This site poses a mixed chemical problem. On the hydrogenase maturation factor HypA from Alphaproteobacteria, nonpolar helix surfaces lie beside charged side chains and the edge of a β-strand. A binder has to cover the greasy patches, accommodate the charges and satisfy the strand's backbone hydrogen bonds.

Target sequence: MHEITITCALMRVVNEEVLRRGGGKVSEITMTIGGLQGIEPRVLESSFNLLAEDTNMAGALLKINRRPVRVFCRDCEDERVADHRFRCGSCQGSDVSVLPSQGMTVDEIVVCA

Starting design, an 89-residue minibinder: MKFPLNVEFDVYYDEDGNKFVVSFTRDGEDVTRFSIEGAFLMRVYELIEEYFEKLEETDDEEEIEEILEEFREEAREFWEELLEGREDD

Folding the sequences together gives this model.
């Protein structure tokens, strides 16, 4: 359900933006998901590929980036990128606080004439 | 032709109406906002699972094409309904 909801939202916003700009066939969509979101990119891609059949998005490449998790590291006394275990990427310490980050974004689309 | 969009989108569930509210913002200002009904999403979920299951059950290229053609017919109706822009307001 979660990936299906995101897919439906993505398709609607991309279609609206394409129509606003005169229409066309979409060949690529680039989006970024939050570093901590429980979204499986492959499930999102598969759902998009199937639902996009027979639309102006059929066959489009869905590029999904995952946003880095940023933390404040108390040992470094500075902002750092965390690894997948939520440790400071510089000192590998675990005394970190997760910083607010931007949510999901639709970054870019490519439209064929 | 490449179009930067750079829109943030957020999805949350409205329990009272059984719907998912989708908002798209750029620089903190609304670009668009709409709702997707939970019943509609359940129908989409069921459709996708039905066809994934059918496709997993066969390696026959003719049968695969028949299954995909049937899906395209049903998905067209889903696509048209999604694009109607059902908003509560």
């Amino acid at each position: 359900m979660h990936e299906i909801t995101i897919t439906c939202a993505l398709m609607r916003v991309v279609n609206e933006e394409v129509l606003r700009r005169g229409g066309g066939k979409v060949s690529e969509i680039t989006m970024t998901i939050g570093g901590l979101q429980g979204i499986e990119p492959r499930v999102l891609e598969s759902s998009f590929n199937l639902l996009a059949e027979d639309t102006n998005m059929a066959g489009a490449l869905l590029k999904i980036n995952r946003r880095p998790v940023r933390v404040f590291c108390r040992d470094c006394e500075d902002e750092r990128v965390a690894d997948h275990r939520f440790r400071c990427g510089s000192c590998q310490g675990s005394d970190v606080s997760v910083l607010p980050s931007q949510g999901m974004t639709v970054d870019e689309i490519v439209v064929c004439a | 032709m490449k179009f930067p969009l750079n829109v943030e989108f957020d999805v949350y569930y409205d329990e009272d109406g059984n719907k998912f509210v989708v908002s798209f913002t750029r620089d903190g200002e609304d670009v668009t906002r709409f709702s997707i009904e939970g019943a509609f999403l359940m129908r989409v979920y069921e459709l996708i699972e039905e066809y994934f299951e059918k496709l997993e059950e066969t390696d026959d290229e003719e049968e695969i094409e028949e299954i995909l053609e049937e899906f395209r017919e049903e998905a067209r109706e889903f696509w048209e309904e999604l694009l109607e822009g059902r908003e509560d307001d």

Every structure and binding effect here is a computer prediction, not a measurement. Each round applies substitutions to the parent, the best design so far. Substitutions always refer to the binder.

## Round 1

Problem: What follows from F34L in strand 4 and R86E in the tail?

Solution: The variant ranks worse and is set aside. In the parent, F34 lies against target R12, which R86 grazes. The variant cannot be placed reliably, so its contacts offer no explanation.

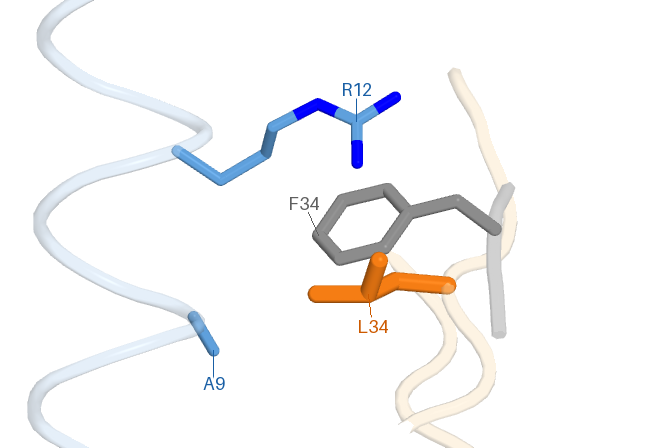
F34L beside target A9 and R12, with the old side chain gray, the new one orange and target residues blue. Only one of the repeated predictions is pictured each time, with dashes for its possible hydrogen bonds; the text follows the consensus of the predictions, so the two can differ.

## Round 2

Problem: How do F71Y in helix 2 and E87D in the tail fare?

Solution: They are predicted to be harmless, without displacing the parent. F71 rests on target L50 and L51. Tyrosine hydrogen-bonds to their backbone and rests on target L50 and E53, perhaps an even exchange. D87 makes no lasting contact.

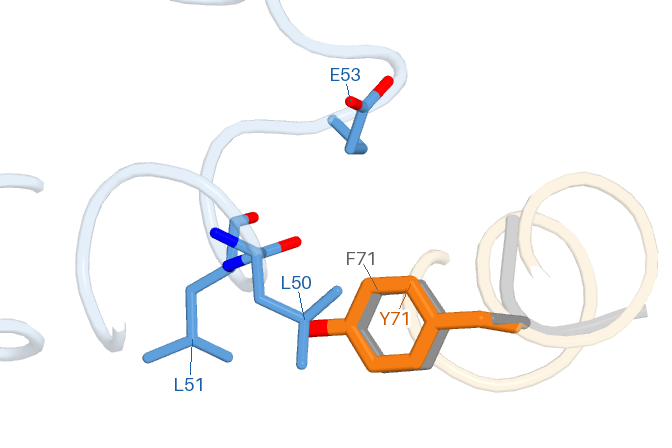
F71Y with target L50, L51 and E53.

## Round 3

Problem: What comes of F9M in strand 2 with L41I in helix 1?

Solution: This is a far better predicted binder and becomes the parent. Like phenylalanine, M9 touches target I6 and pairs with the backbone of target M104, but it trades target M31, T105 and V106 for A9 and L10. Its flexible chain may fit better between the target's helix and strand. I41 adds target M1 to leucine's contacts with T5 and C8. Neither substitution can be credited alone.

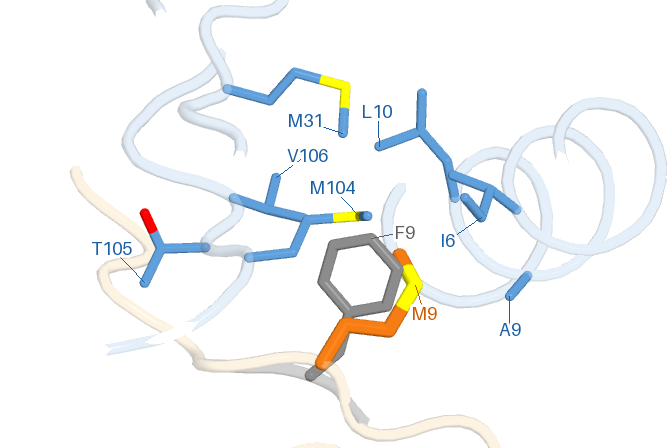
F9M among target I6, A9, L10, M31, M104, T105 and V106.

## Round 4

Problem: What about L5W, in the loop after strand 1, with L68F in helix 2?

Solution: The ranking hardly moves, so the parent stays. W5 keeps leucine's contacts with target E17, V106 and I109 and adds V13, while F68 reaches target E53. Losses nearby, including binder E8's hydrogen bond to target G103, may offset these gains.

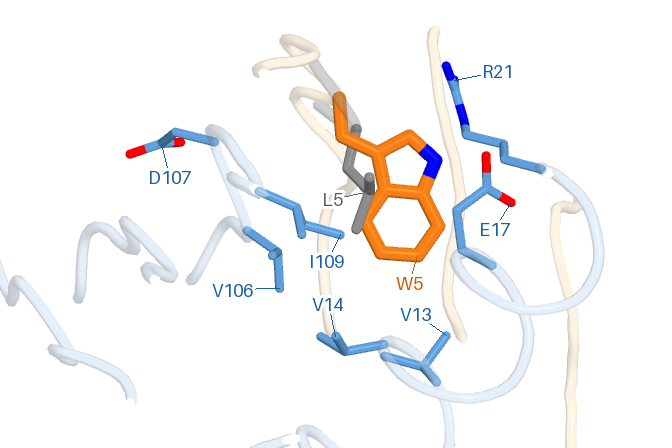
L5W with target V13, V14, E17, R21, V106, D107 and I109.

## Round 5

Problem: Do L82F in helix 2 and E87K in the tail matter?

Solution: They are expected neither to help nor to hurt, and are not kept. F82 extends leucine's contact with target C8 to R12, so a ring appears to fit. K87 finds no steady partner.

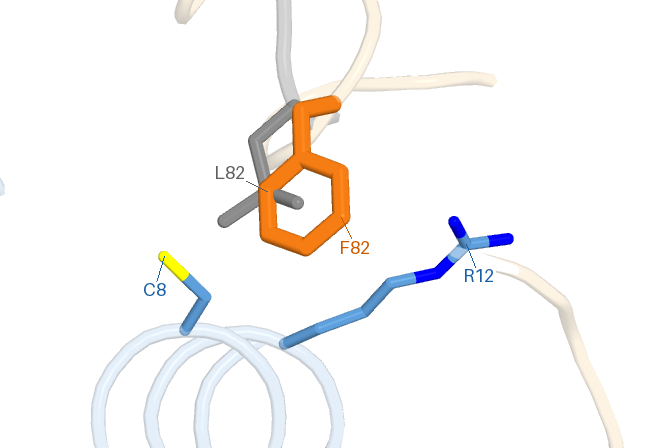
L82F beside target C8 and R12.

## Round 6

Problem: What happens with F34Y and, in helix 1, F40M?

Solution: The result is a poorer predicted binder, and the parent stands. Y34 replaces packing on target A9 with a hydrogen bond to its backbone, while binder M9 loses target I6 and binder I36 loses target C8. The hydroxyl may disturb the surrounding fit. M40 also gives up a faint contact with target C8.

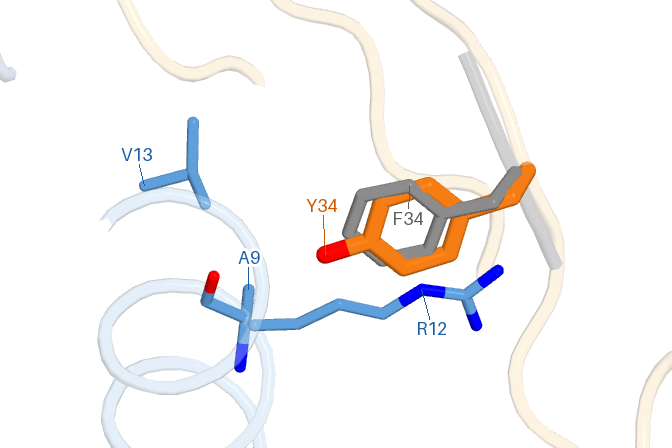
F34Y with target A9, R12 and V13.

## Round 7

Problem: How does L5M combine with M9S?

Solution: The pair is predicted to be harmful and is dropped. M5 gains target V13 and V14. S9 adds a hydrogen bond to target M104 but leaves target I6, A9 and L10, plausibly vacating a nonpolar space that serine is too small to fill.

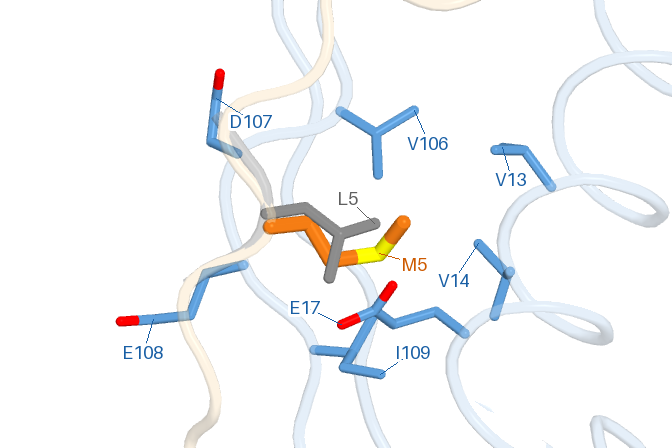
L5M with target V13, V14, E17, V106, D107, E108 and I109.

## Round 8

Problem: What is the effect of P4V in strand 1 and F52Y in helix 1?

Solution: The variant ranks about level with the parent, which remains. Valine, like proline, only skims the target. Y52 lies on target S46 and L50 as phenylalanine does, and its hydroxyl gains no hydrogen bond across the interface.

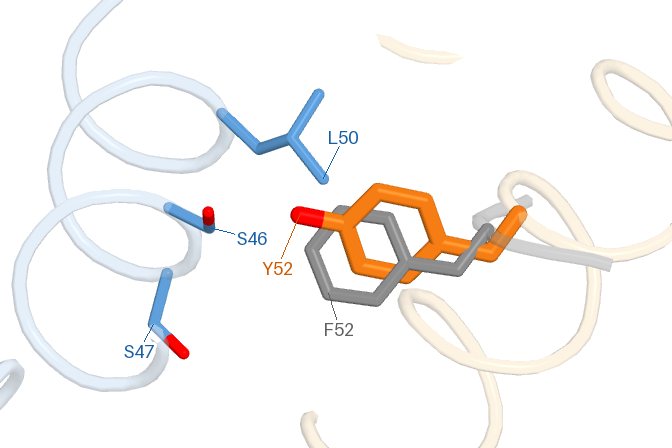
F52Y beside target S46, S47 and L50.

## Round 9

Problem: Where do L5R and, in helix 2, W79L lead?

Solution: They give a far poorer predicted binder, which is discarded. In the parent, L5 lies against target E17, V106 and I109, and W79 spans target M11, T55 and M57. No dependable pose emerges. Placing a charge in a largely nonpolar spot or removing the broad ring could each be responsible.

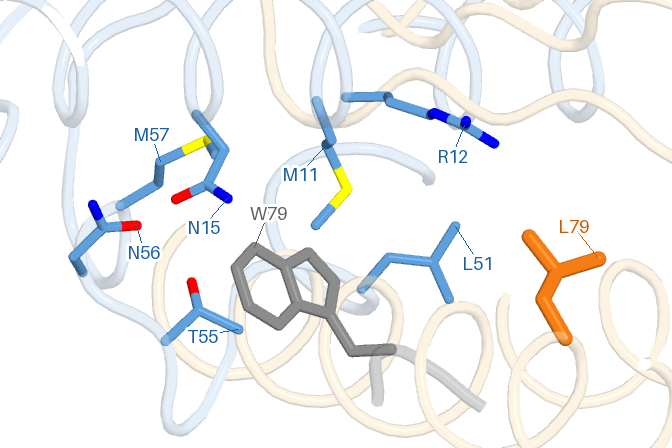
W79L overlaid on the parent's pose, with target M11, R12, N15, L51, T55, N56 and M57.

## Round 10

Problem: How does the design take F24R in strand 3 and R72V in helix 2?

Solution: It ranks far worse, leaving the parent in place. F24 covers target A9 and V13, a patch ill suited to a charge, and R72 forms a salt bridge with target E53 that valine cannot. The variant's placement is too uncertain to show which change matters.

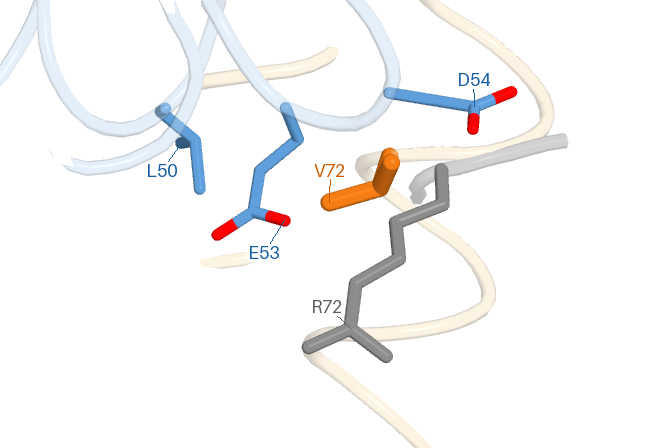
R72V overlaid on the parent's pose, with target L50, E53 and D54.

## Round 11

Problem: What do K2Q in strand 1 and I36V in strand 4 do?

Solution: Together they are expected to hurt, and neither is kept. Q2 retains lysine's contacts with target E108 and V110 and hydrogen-bonds to E108, but lacks its positive charge. The shorter V36 no longer reaches target C8. Either loss might count.

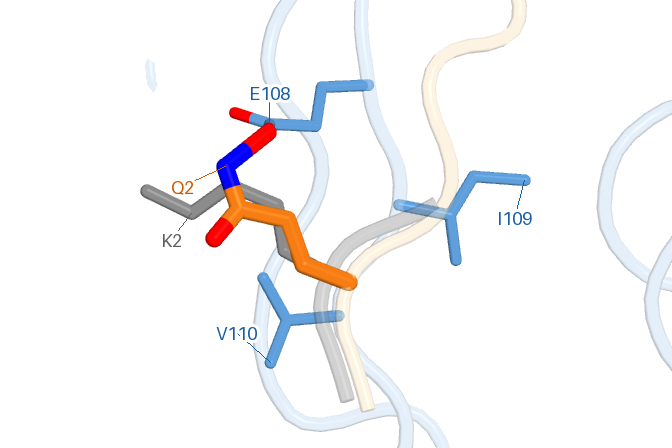
K2Q with target E108, I109 and V110.

## Round 12

Problem: What results from I41S with R72Y?

Solution: The variant ranks far worse, and the parent holds. Serine probably cannot replace isoleucine's packing on target M1, T5 and C8, and tyrosine cannot form the salt bridge to target E53. Without a trustworthy pose, the cause stays open.

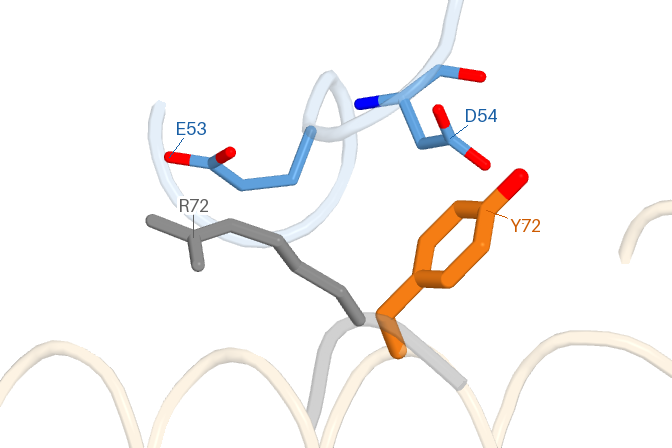
R72Y overlaid on the parent's pose, with target E53 and D54.

## Round 13

Problem: How do V11I in strand 2 and I48V in helix 1 compare with the parent?

Solution: They are predicted to be helpful, and both carry forward. V11 only brushes target T5, whereas the longer I11 settles against target T5 and I6. V48 keeps isoleucine's contacts with target I4, L50 and L51, and binder W79 gains target L51. A snugger nonpolar fit is a plausible joint effect.

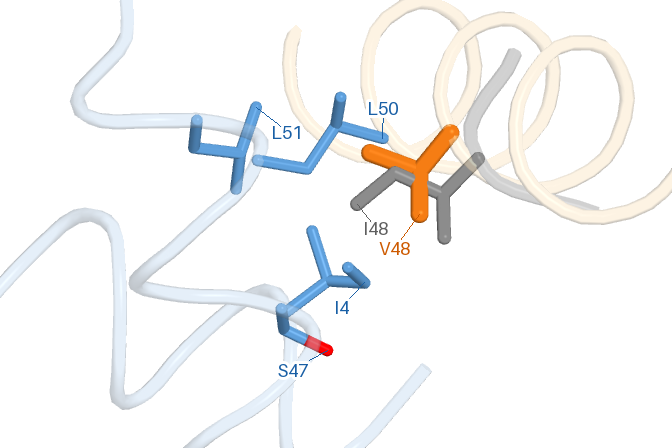
I48V with target I4, S47, L50 and L51.

## Round 14

Problem: What does F34Y do when paired with R72H?

Solution: This variant ranks worse and is not adopted. Y34 again swaps packing on target A9 for a hydrogen bond, and binder M9 and I36 again lose target I6 and C8. The repetition casts suspicion on the hydroxyl, although H72 also forfeits the salt bridge to target E53.

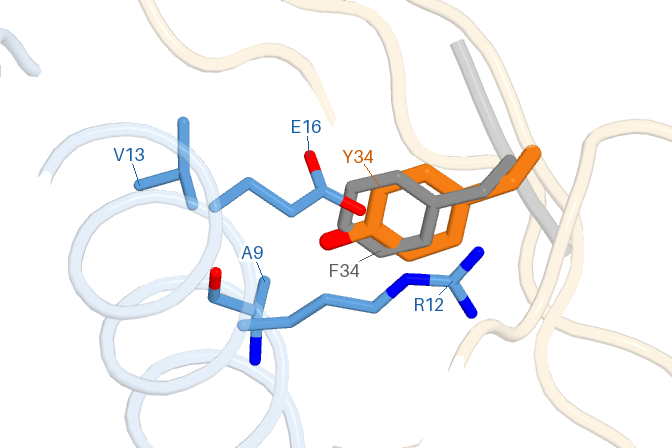
F34Y with target A9, R12, V13 and E16.

## Round 15

Problem: What follows from F3Y in strand 1, R76G in helix 2 and G85I in the tail?

Solution: The trio makes a better predicted binder, the new parent. Y3 keeps phenylalanine's contacts with target R21, I109 and V111. G76 surrenders a salt bridge to target D54, while I85 gains a backbone hydrogen bond to target R12. Binder F78 now meets target C8 as I36 and I41 leave it, and binder R26 forms a salt bridge with target E17. The benefit may come from this resettling, but no substitution is isolated.

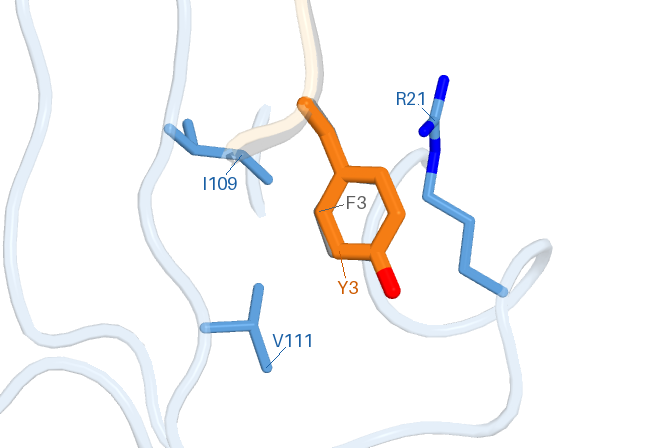
F3Y with target R21, I109 and V111.

## Round 16

Problem: What about Y51L in helix 1, together with L82N and R86H?

Solution: These are predicted to be very harmful and are dropped. L51 sits more closely on target L50, and H86 loses only a glancing contact with target R12. N82 gives up leucine's packing on target C8 and R12 and its backbone hydrogen bond to R12. Since phenylalanine is tolerated here, position 82 probably needs nonpolar bulk.

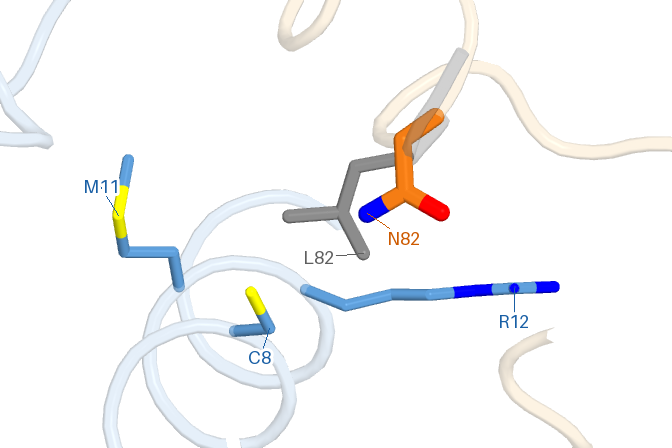
L82N with target C8, M11 and R12.

## Round 17

Problem: How do K2R, V7I in strand 2 and F20Y in strand 3 fare?

Solution: Predicted binding is essentially unchanged, as is the parent. R2 forms salt bridges with target E28 and E108, perhaps too exposed to water to add much. I7 shifts its packing from target V106 to E17 while keeping the backbone pairing. Y20 still rests on target T5.

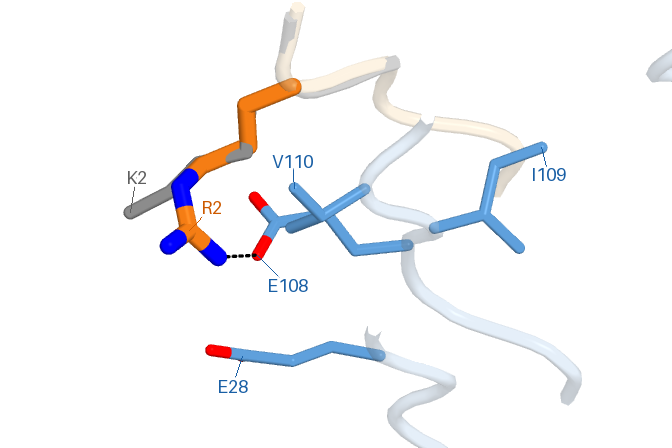
K2R with target E28, E108, I109 and V110.

## Round 18

Problem: What happens when V7I accompanies R72A?

Solution: The pair is predicted to be harmless, and the parent is retained. I7 behaves as before, and A72 loses the salt bridge to target E53 at no evident cost. The bridge therefore looks dispensable in this parent, which points toward the accompanying substitutions in rounds 10, 12 and 14, though bulkier replacements at 72 could have their own costs.

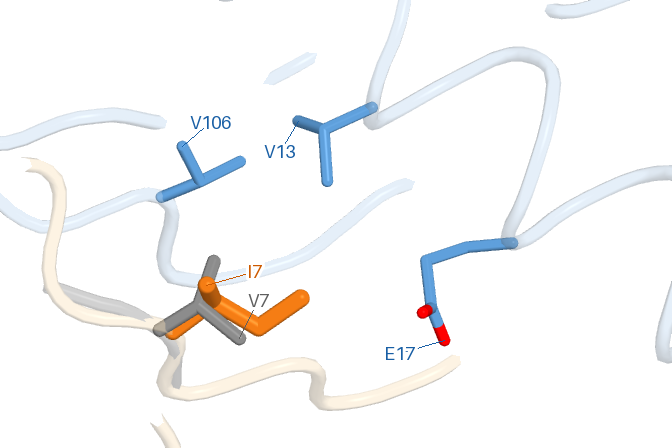
V7I with target V13, E17 and V106.

## What this target wants

The best design comes from round 15. It carries F3Y, F9M, V11I, L41I, I48V, R76G and G85I, and is a far better predicted binder than the start, with a confidently modelled interface.

Final sequence: MKYPLNVEMDIYYDEDGNKFVVSFTRDGEDVTRFSIEGAFIMRVYELVEEYFEKLEETDDEEEIEEILEEFREEAGEFWEELLEIREDD

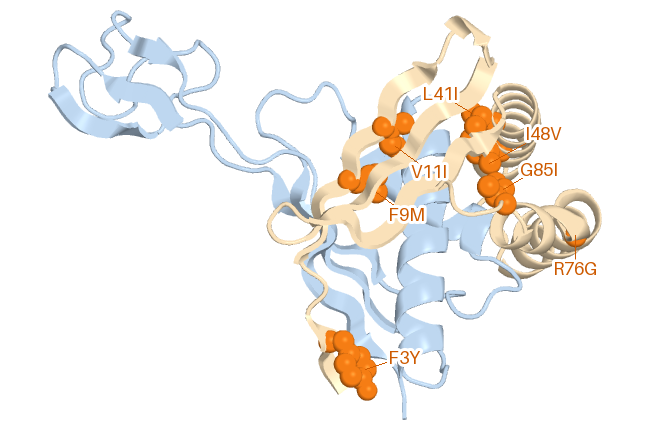
The whole final complex, with the target pale blue, the binder pale orange and side chains that differ from the start as orange spheres.

The predictions favor backbone pairing between the binder's first two strands and target M104 to V111, supported by nonpolar packing on the target's helices. On the binder, they favor flexible methionine at 9, isoleucine at 11 and 41 against the target's first helix, and valine at 48 against target I4, L50 and L51. Large nonpolar side chains suit positions 5, 24, 79 and 82, with phenylalanine preferred at 34. Positions 3, 20, 52 and 71 accept either phenylalanine or tyrosine.

Because substitutions come in groups, these assignments are inferences. The predictions argue against small polar residues at binder positions 9, 41 and 82, arginine at 5 or 24, and shrinking W79. They give little reward for extra hydrogen bonds or salt bridges, especially where nonpolar packing is lost in exchange.